User: A phenylalanine sits on a helix of my target, beside an exposed strand edge. The protein is tRNA-specific adenosine deaminase from Cyanobacteriota, and I have a 64-residue minibinder for it.

Target: MGRRSGRDRNNIDIDPVLAGLDATAFEQHCRWMQRAIALAARAGDAGEVPVGATVADGEGNWMADGENRKERDRDPTAHAEVVAIRAAARSRGDWRLSDCTLYVTLEPCPMCAGAIVHSRLGLLVYGADDPKTGAIRTVENLPDSAASNHRLSVLGGILEAECREQLQAWFGSKRG

Starting binder: PGYLTIRETVKAYARAAERAKRRGDKEKLRKLLDELKRIKAYIKDEEISFMAGDVIKRIEEALQ

Backbone model:
Amino acid sequence: MGRRSGRDRNNIDIDPVLAGLDATAFEQHCRWMQRAIALAARAGDAGEVPVGATVADGEGNWMADGENRKERDRDPTAHAEVVAIRAAARSRGDWRLSDCTLYVTLEPCPMCAGAIVHSRLGLLVYGADDPKTGAIRTVENLPDSAASNHRLSVLGGILEAECREQLQAWFGSKRG
Amino acid sequence: PGYLTIRETVKAYARAAERAKRRGDKEKLRKLLDELKRIKAYIKDEEISFMAGDVIKRIEEALQ
Repeated sequence: MGRRSGRDRNNIDIDPVLAGLDATAFEQHCRWMQRAIALAARAGDAGEVPVGATVADGEGNWMADGENRKERDRDPTAHAEVVAIRAAARSRGDWRLSDCTLYVTLEPCPMCAGAIVHSRLGLLVYGADDPKTGAIRTVENLPDSAASNHRLSVLGGILEAECREQLQAWFGSKRG
Repeated sequence: PGYLTIRETVKAYARAAERAKRRGDKEKLRKLLDELKRIKAYIKDEEISFMAGDVIKRIEEALQ
């Protein structure tokens, strides 16, 4: 039986420096996540749940941004990830984003996890886990499911505390 | 596909350092130390930061 279940192979005896978990890569992920956090703040200021996303290409160049727009656009699918993916594909003139990394402040829900798989993204980097609807690892693992025809690499927890605090502050200000 | 977190990353450093220590591979220990010190600067979670600091101290002791 193959190791398509996946995660324990990645956790057991990897060399983190050779696996792309070196400090330079980590610092770069943090810088991109800071951009996503700023986009989330814009969404929050506009009355949206503060989720932000940004896409970088394989050369480390910016491609596209997204922020939650569900309320403003009256569009139940206008999550930060979907907005960013659509913008990146449009900018590139191609639906395939295989060399790209998507950075998002909150673990993708099932809808967004599906969109991520369909875009052929190379790497997903997310901040805070979503205990309610997280579809990468927390509630479901859609990218590693039988329904997924694309291998997605994932790095979670980048600037997790900041991403979580941003959401908590926004919900706190709305209710109390 | 690989799913890694910051906690898992720190654990990977700890395991790699133990392997290098058992081999007497000081060059690898120095590399791991330099990388983890830089990464630790970005870790705000108290428990994970403490874990990283503990790994750093163990590597420093092994290099004496």

How do they fit together?

Expert: That residue is the target's Phe26, surrounded by binder Ile6, Ile39 and Tyr42. A short binder strand pairs with the target's edge at Val154 and Gly156, while two binder helices cover the neighbouring surface. All structures and binding effects here are computed estimates, which only experiments could confirm.

User: What happens on mutating binder tyrosine 13 to leucine?

Expert: The design ranks far lower than the start. From the first helix, the tyrosine rests against target Pro16 and Val17 and hydrogen bonds to the Leu21 backbone. The leucine variant cannot be placed reliably, perhaps because it lacks the ring's reach and hydroxyl.

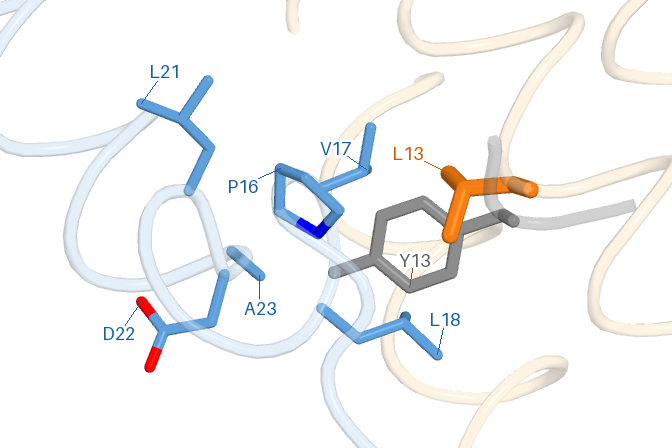
Tyrosine 13 to leucine, with the old side chain gray, the new one orange, and target residues including Pro16, Val17 and Leu21 blue. Each close-up shows one of several predicted models, with close polar atoms joined by dashes; some don't hold up in repeat predictions, and the text doesn't count them.

User: How about alanine 12 to tryptophan with tyrosine 42 to glutamate?

Expert: This pair comes out far behind the start in the prediction. Originally the alanine touches target Pro16, and the tyrosine lies across target Phe26, Glu27 and Cys30. No dependable arrangement emerges afterward. Tryptophan may crowd its site, or glutamate may repel Glu27, but their effects cannot be separated.

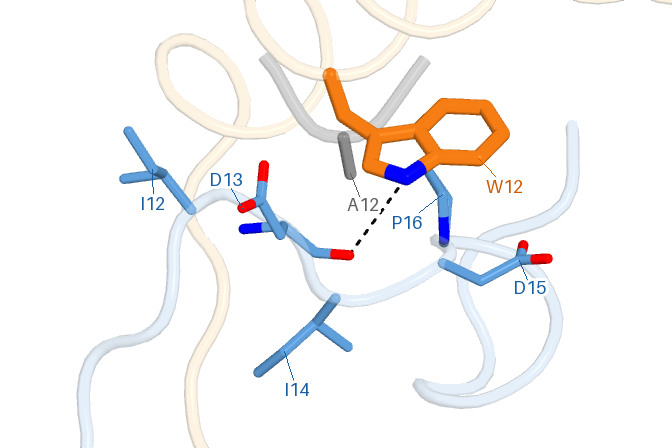
Alanine 12 to tryptophan, beside the target stretch from Ile12 to Pro16.

User: And arginine 38 to leucine?

Expert: It underperforms the start badly in silico. This second-helix arginine contacts target Ala23, hydrogen bonds to Thr24 and forms a salt bridge with Glu27. Leucine can supply neither polar interaction, which may explain why the binder's placement becomes uncertain.

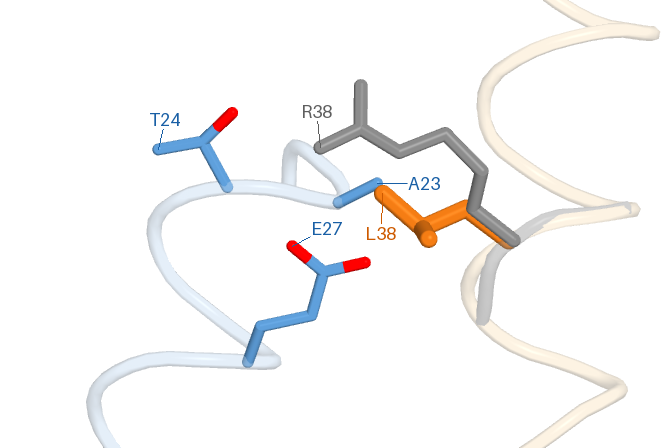
Arginine 38 to leucine, overlaid on the earlier design's pose near target Ala23, Thr24 and Glu27.

User: What about lysine 28 to asparagine plus lysine 31 to leucine?

Expert: That ranks lower, so the start remains the best design so far. The salt bridge from binder Lys28 to target Asp15 dwindles to a faint contact, position 31 stops grazing target Val17, and the binder shifts. Losing the charge pair is a plausible cause, though neither mutation is isolated.

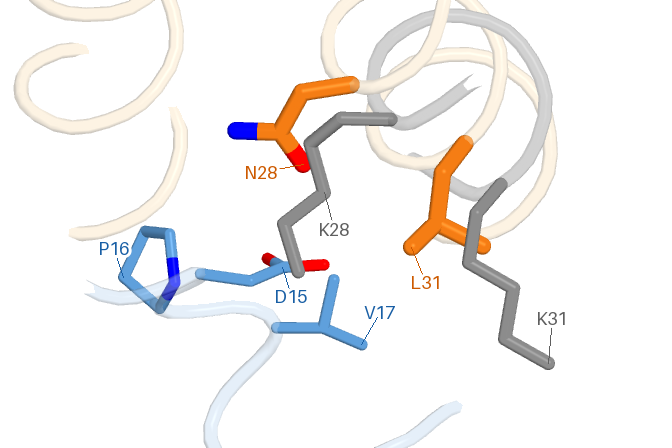
Lysine 28 to asparagine and lysine 31 to leucine, with target Asp15, Pro16 and Val17.

User: How does isoleucine 6 to valine fare?

Expert: It comes out far ahead in the prediction and is carried forward. At the beginning of the first helix, valine keeps isoleucine's contacts with target Phe26 and Gly157, adds Ile158, and gains a backbone hydrogen bond with Gly156. Being one carbon smaller probably lets the main chain settle against the target strand.

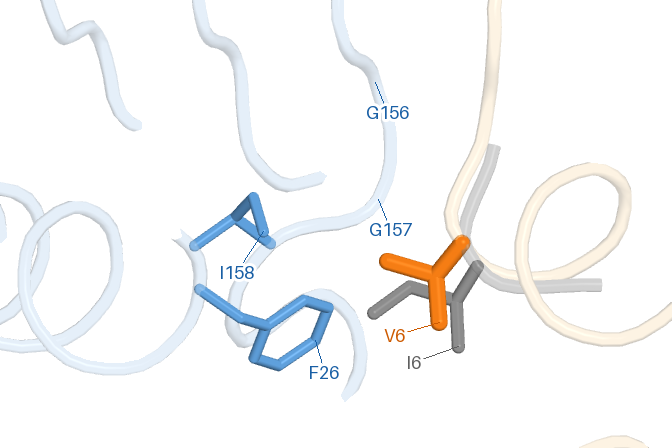
Isoleucine 6 to valine, among target Phe26, Gly156, Gly157 and Ile158.

User: What does arginine 15 to threonine do?

Expert: It ranks about level with the Val6 design and is not kept. Arginine only brushes target Asn10 and Ile12, whereas threonine meets Ile12 and Asp13 and hydrogen bonds to the Ile12 backbone. Binder Arg19, however, loses its bond to the target's Ile14 backbone, possibly cancelling the gain.

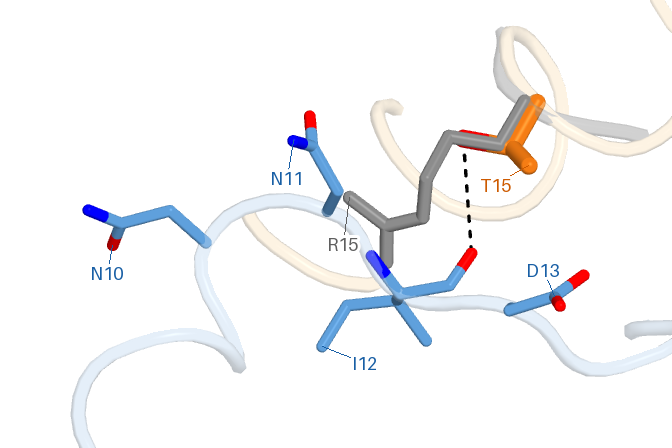
Arginine 15 to threonine, near target Asn10, Ile12 and Asp13.

User: And glycine 2 to serine together with alanine 12 to methionine?

Expert: This outperforms the best design so far in silico, and both mutations stay. Serine preserves the backbone pairing with target Val154. Where alanine reaches only target Pro16, methionine also reaches Ile12, Ile14 and Leu21. Binder Arg15 gains contact with target Ile12, while binder Leu4 leaves Leu21 and Arg19 loses its Ile14 bond. Filling the hydrophobic patch may help, but serine could contribute too.

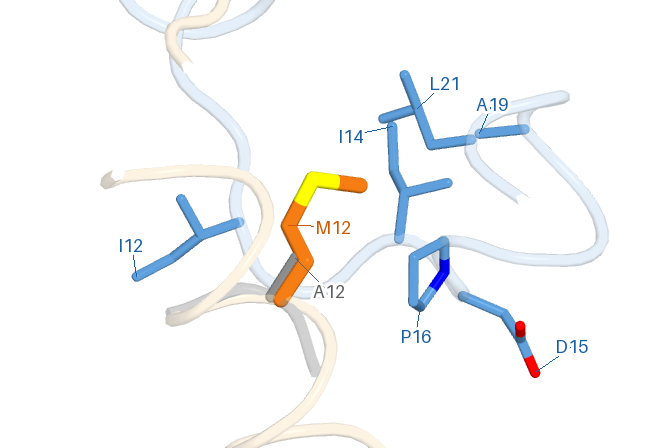
Alanine 12 to methionine, with target Ile12, Ile14, Pro16 and Leu21.

User: What about arginine 22 to lysine and glutamate 35 to asparagine?

Expert: The ranking hardly moves, so neither is adopted. Binder position 22 makes no lasting contact either way. Asparagine retains the hydrogen bond to the target's Ala23 backbone and removes a negative charge beside target Asp22, while binder Lys31 gains contact with Val17. These seemingly favorable contacts do not explain the tie.

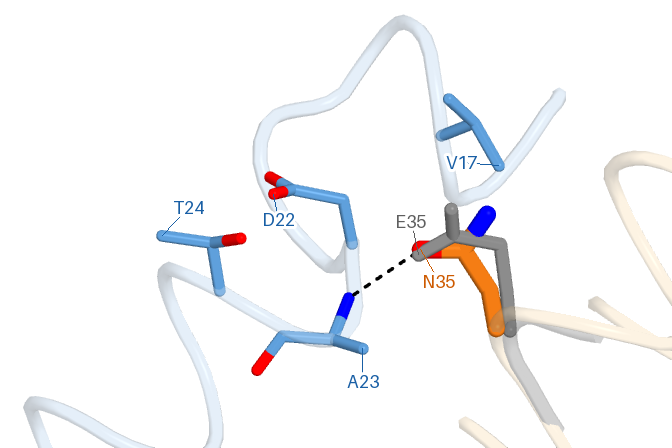
Glutamate 35 to asparagine, beside target Asp22 and Ala23.

User: How does threonine 9 to isoleucine compare?

Expert: It ranks higher and becomes the best design so far. Threonine, on the first helix, touches target Leu21; isoleucine spans both Leu21 and Phe26. Binder Tyr3 also picks up target Tyr126. A larger, wholly nonpolar side chain seems to suit this greasy surface.

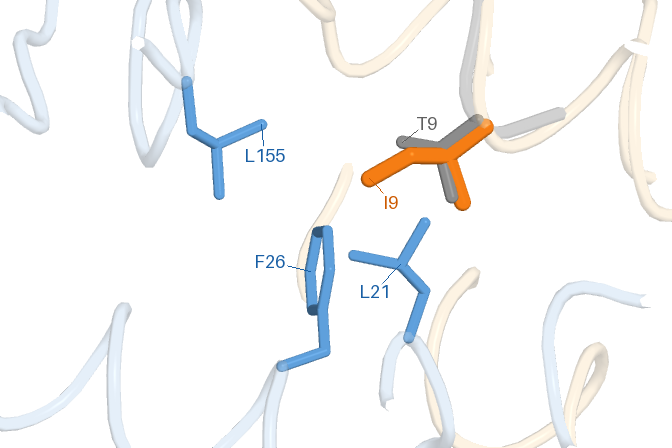
Threonine 9 to isoleucine, with target Leu21, Phe26 and Leu155.

User: And glutamate 35 to aspartate?

Expert: It roughly ties with the Ile9 design, so glutamate stays. The shorter acid sits against target Asp22 and Ala23 without the hydrogen bond to Ala23. Other contacts trade off: for example, binder Tyr42 gains target Leu159 while binder Tyr13 loses Val17. Position 35 appears tolerant of these polar swaps.

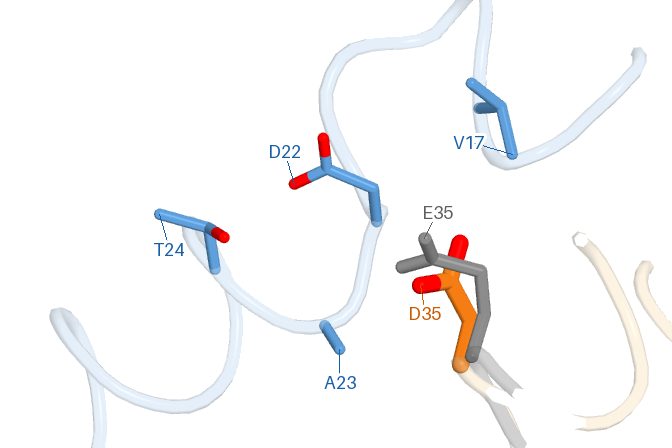
Glutamate 35 to aspartate, near target Asp22, Ala23 and Thr24.

User: What happens with isoleucine 39 to lysine?

Expert: The design comes out behind in the prediction. Lysine still contacts target Ala23 and Phe26 from the second helix and adds a hydrogen bond to the Leu21 backbone. But the binder shifts, and its Met12 loses target Ile12 and Pro16. Even a new salt bridge from binder Asp45 to target Arg164 apparently cannot offset putting charge on a hydrophobic surface.

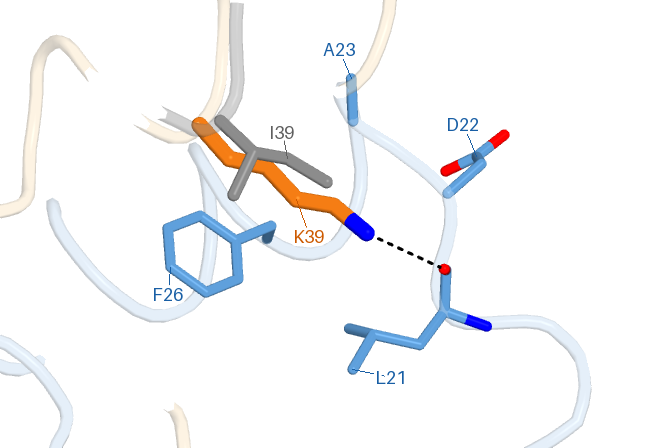
Isoleucine 39 to lysine, with target Leu21, Ala23 and Phe26.

User: How about arginine 15 to glutamine?

Expert: It performs about the same in silico, and arginine is retained. Glutamine keeps the contact with target Ile12 but gives up the salt bridge that arginine now makes with target Asp13, suggesting that this bridge adds little.

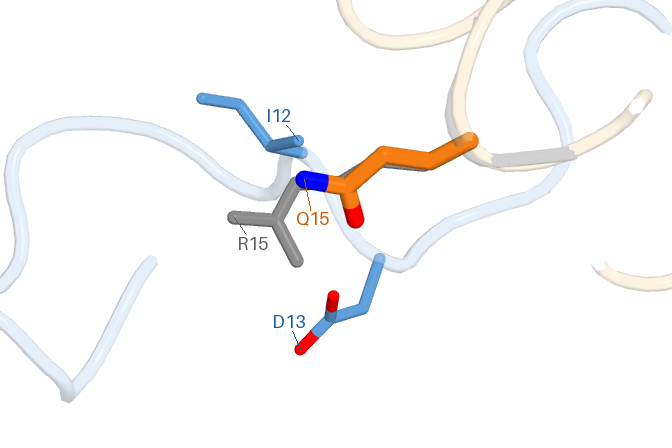
Arginine 15 to glutamine, beside target Ile12 and Asp13.

User: What of valine 6 to tyrosine with tyrosine 13 to tryptophan?

Expert: Together they rank far lower than the best design so far. Tyrosine at position 6 keeps valine's neighbours but loses the backbone bond to target Gly156. Tryptophan touches target Pro16 and Leu21, without the earlier Val17 contact or hydrogen bond to Leu21. Binder Tyr42 also parts from Phe26. Either larger ring could be spoiling a close fit.

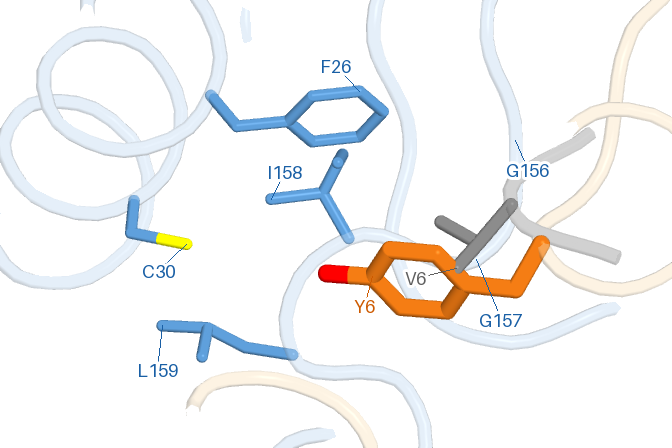
Valine 6 to tyrosine, among target Phe26, Gly156, Gly157 and Ile158.

User: And valine 6 to tyrosine with leucine 32 to valine?

Expert: This falls far behind in the prediction too. Beforehand, binder Val6 nestles between target Phe26 and the strand edge, while binder Leu32 merely skims target Val17. The variant has no trustworthy placement. Tyrosine at position 6 is the shared suspect in both designs, although it never appears alone.

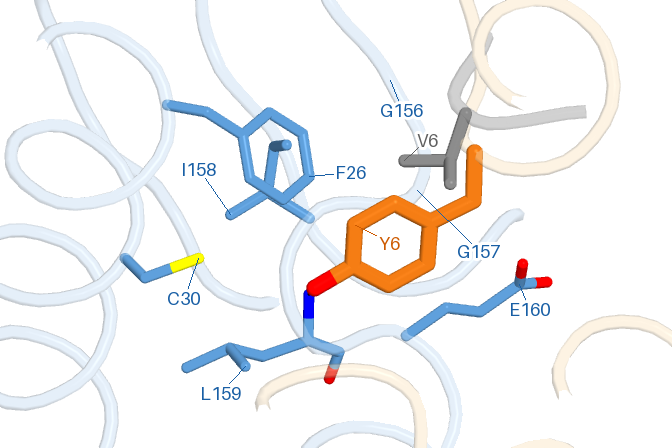
Valine 6 to tyrosine, with target Phe26, Cys30 and the stretch from Gly156 to Glu160.

User: What about proline 1 to glutamine plus methionine 12 to leucine?

Expert: The prediction is essentially unchanged, and neither is kept. Glutamine holds on to target Asp144 but loses Arg151 and Leu152, and leucine retains only Pro16 from methionine's patch. Binder Ala16 now meets Pro16, and Arg19 hydrogen bonds to the target backbone at Ile12 and Ile14, which may compensate.

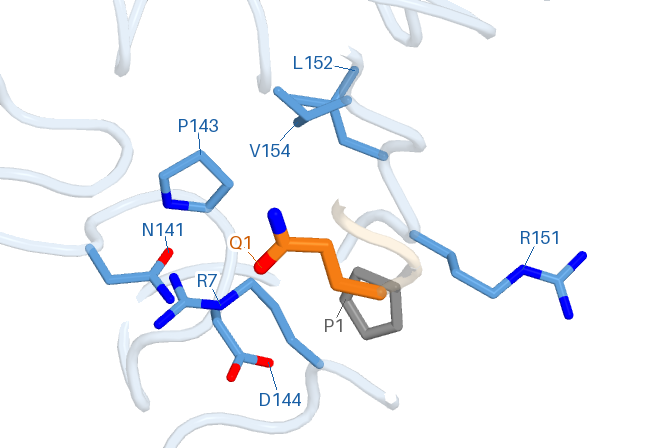
Proline 1 to glutamine, near target Asp144, Arg151 and Leu152.

User: How does aspartate 45 to threonine do?

Expert: It ranks about even, so aspartate remains. In this binder loop, aspartate scarcely reaches target Ala161, whereas threonine contacts and hydrogen bonds to Glu160. Meanwhile binder Lys44 loses Ala161 and its salt bridge with target Glu165, so one interaction seems to replace another.

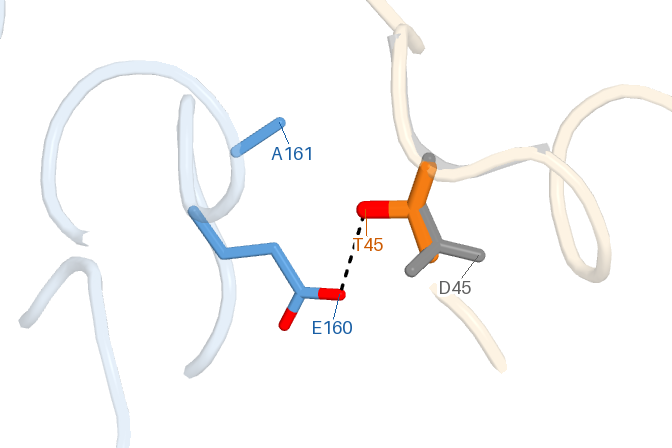
Aspartate 45 to threonine, beside target Glu160 and Ala161.

User: And isoleucine 39 to aspartate?

Expert: It underperforms by a wide margin in silico. Isoleucine covers target Ala23 and Phe26, and with aspartate no convincing complex is predicted. As with lysine, charge seems unwelcome here, and a short acid near target Asp22 may be especially costly.

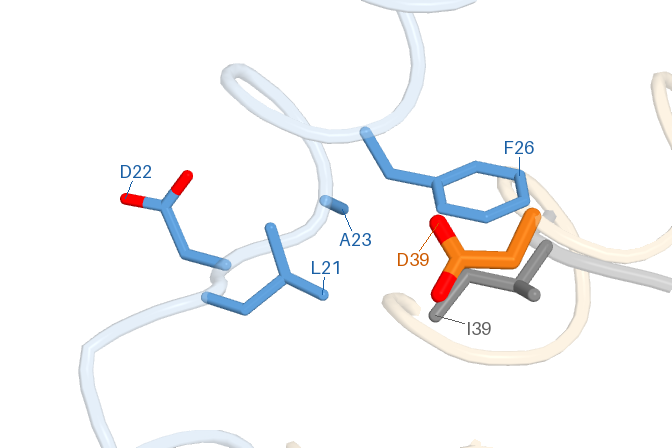
Isoleucine 39 to aspartate, with target Asp22, Ala23 and Phe26.

User: What about tyrosine 42 to methionine with lysine 44 to glutamate?

Expert: That design ranks lower than the best so far. Methionine keeps target Phe26 and Glu27 but misses Cys30. Glutamate hydrogen bonds to the target's Glu162 backbone, yet forfeits the Glu165 salt bridge and brings like charge near Glu162. Binder Arg38 also loses its bridge to Glu27. Reduced packing and poorer charge matching could both contribute.

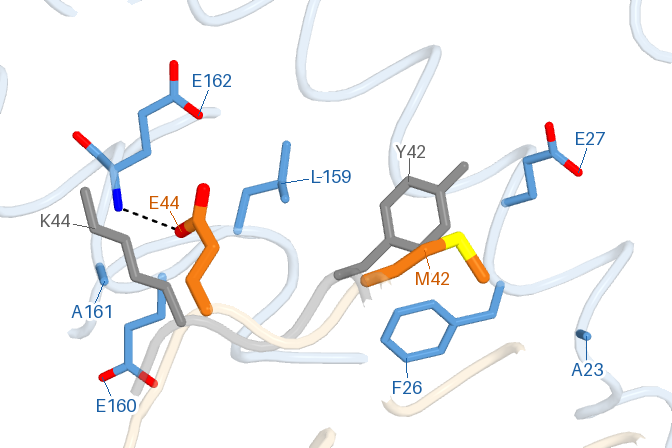
Tyrosine 42 to methionine and lysine 44 to glutamate, with target Phe26, Glu27, Ala161 and Glu162.

User: Which design is best overall?

Expert: The one combining glycine 2 to serine, isoleucine 6 to valine, threonine 9 to isoleucine and alanine 12 to methionine. It ranks far higher than the start, and its interface is predicted with confidence.

Its sequence: PSYLTVREIVKMYARAAERAKRRGDKEKLRKLLDELKRIKAYIKDEEISFMAGDVIKRIEEALQ

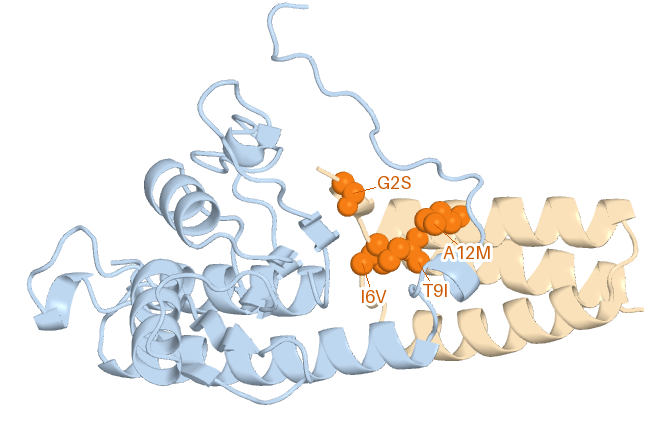
The whole final complex, with the target pale blue, the binder pale orange and side chains that differ from the start as orange spheres.

User: So what does this target want from a binder?

Expert: The predictions favor backbone pairing with target Val154 and Gly156, next to closely fitted hydrophobic cover for Phe26 and Leu21. On the binder, that means a small branched valine at position 6 and nonpolar isoleucines at 9 and 39. Methionine at 12 is favored in company with serine at 2, though a design with leucine at 12 does about as well.

Around that core, the predictions favor binder tyrosines at 13 and 42, and positive residues facing the target's acids: most clearly Arg38 opposite Glu27, with Lys28 opposite Asp15 and Lys44 opposite Glu165. The evidence for 28, 42 and 44 comes only from paired mutations. Binder positions 15, 35 and 45 accept the polar alternatives tried, without benefit.

The changes to avoid, by these predictions, are charge at 39, leucine at 13 or 38, and probably a bulky ring at 6 or acids at 42 and 44.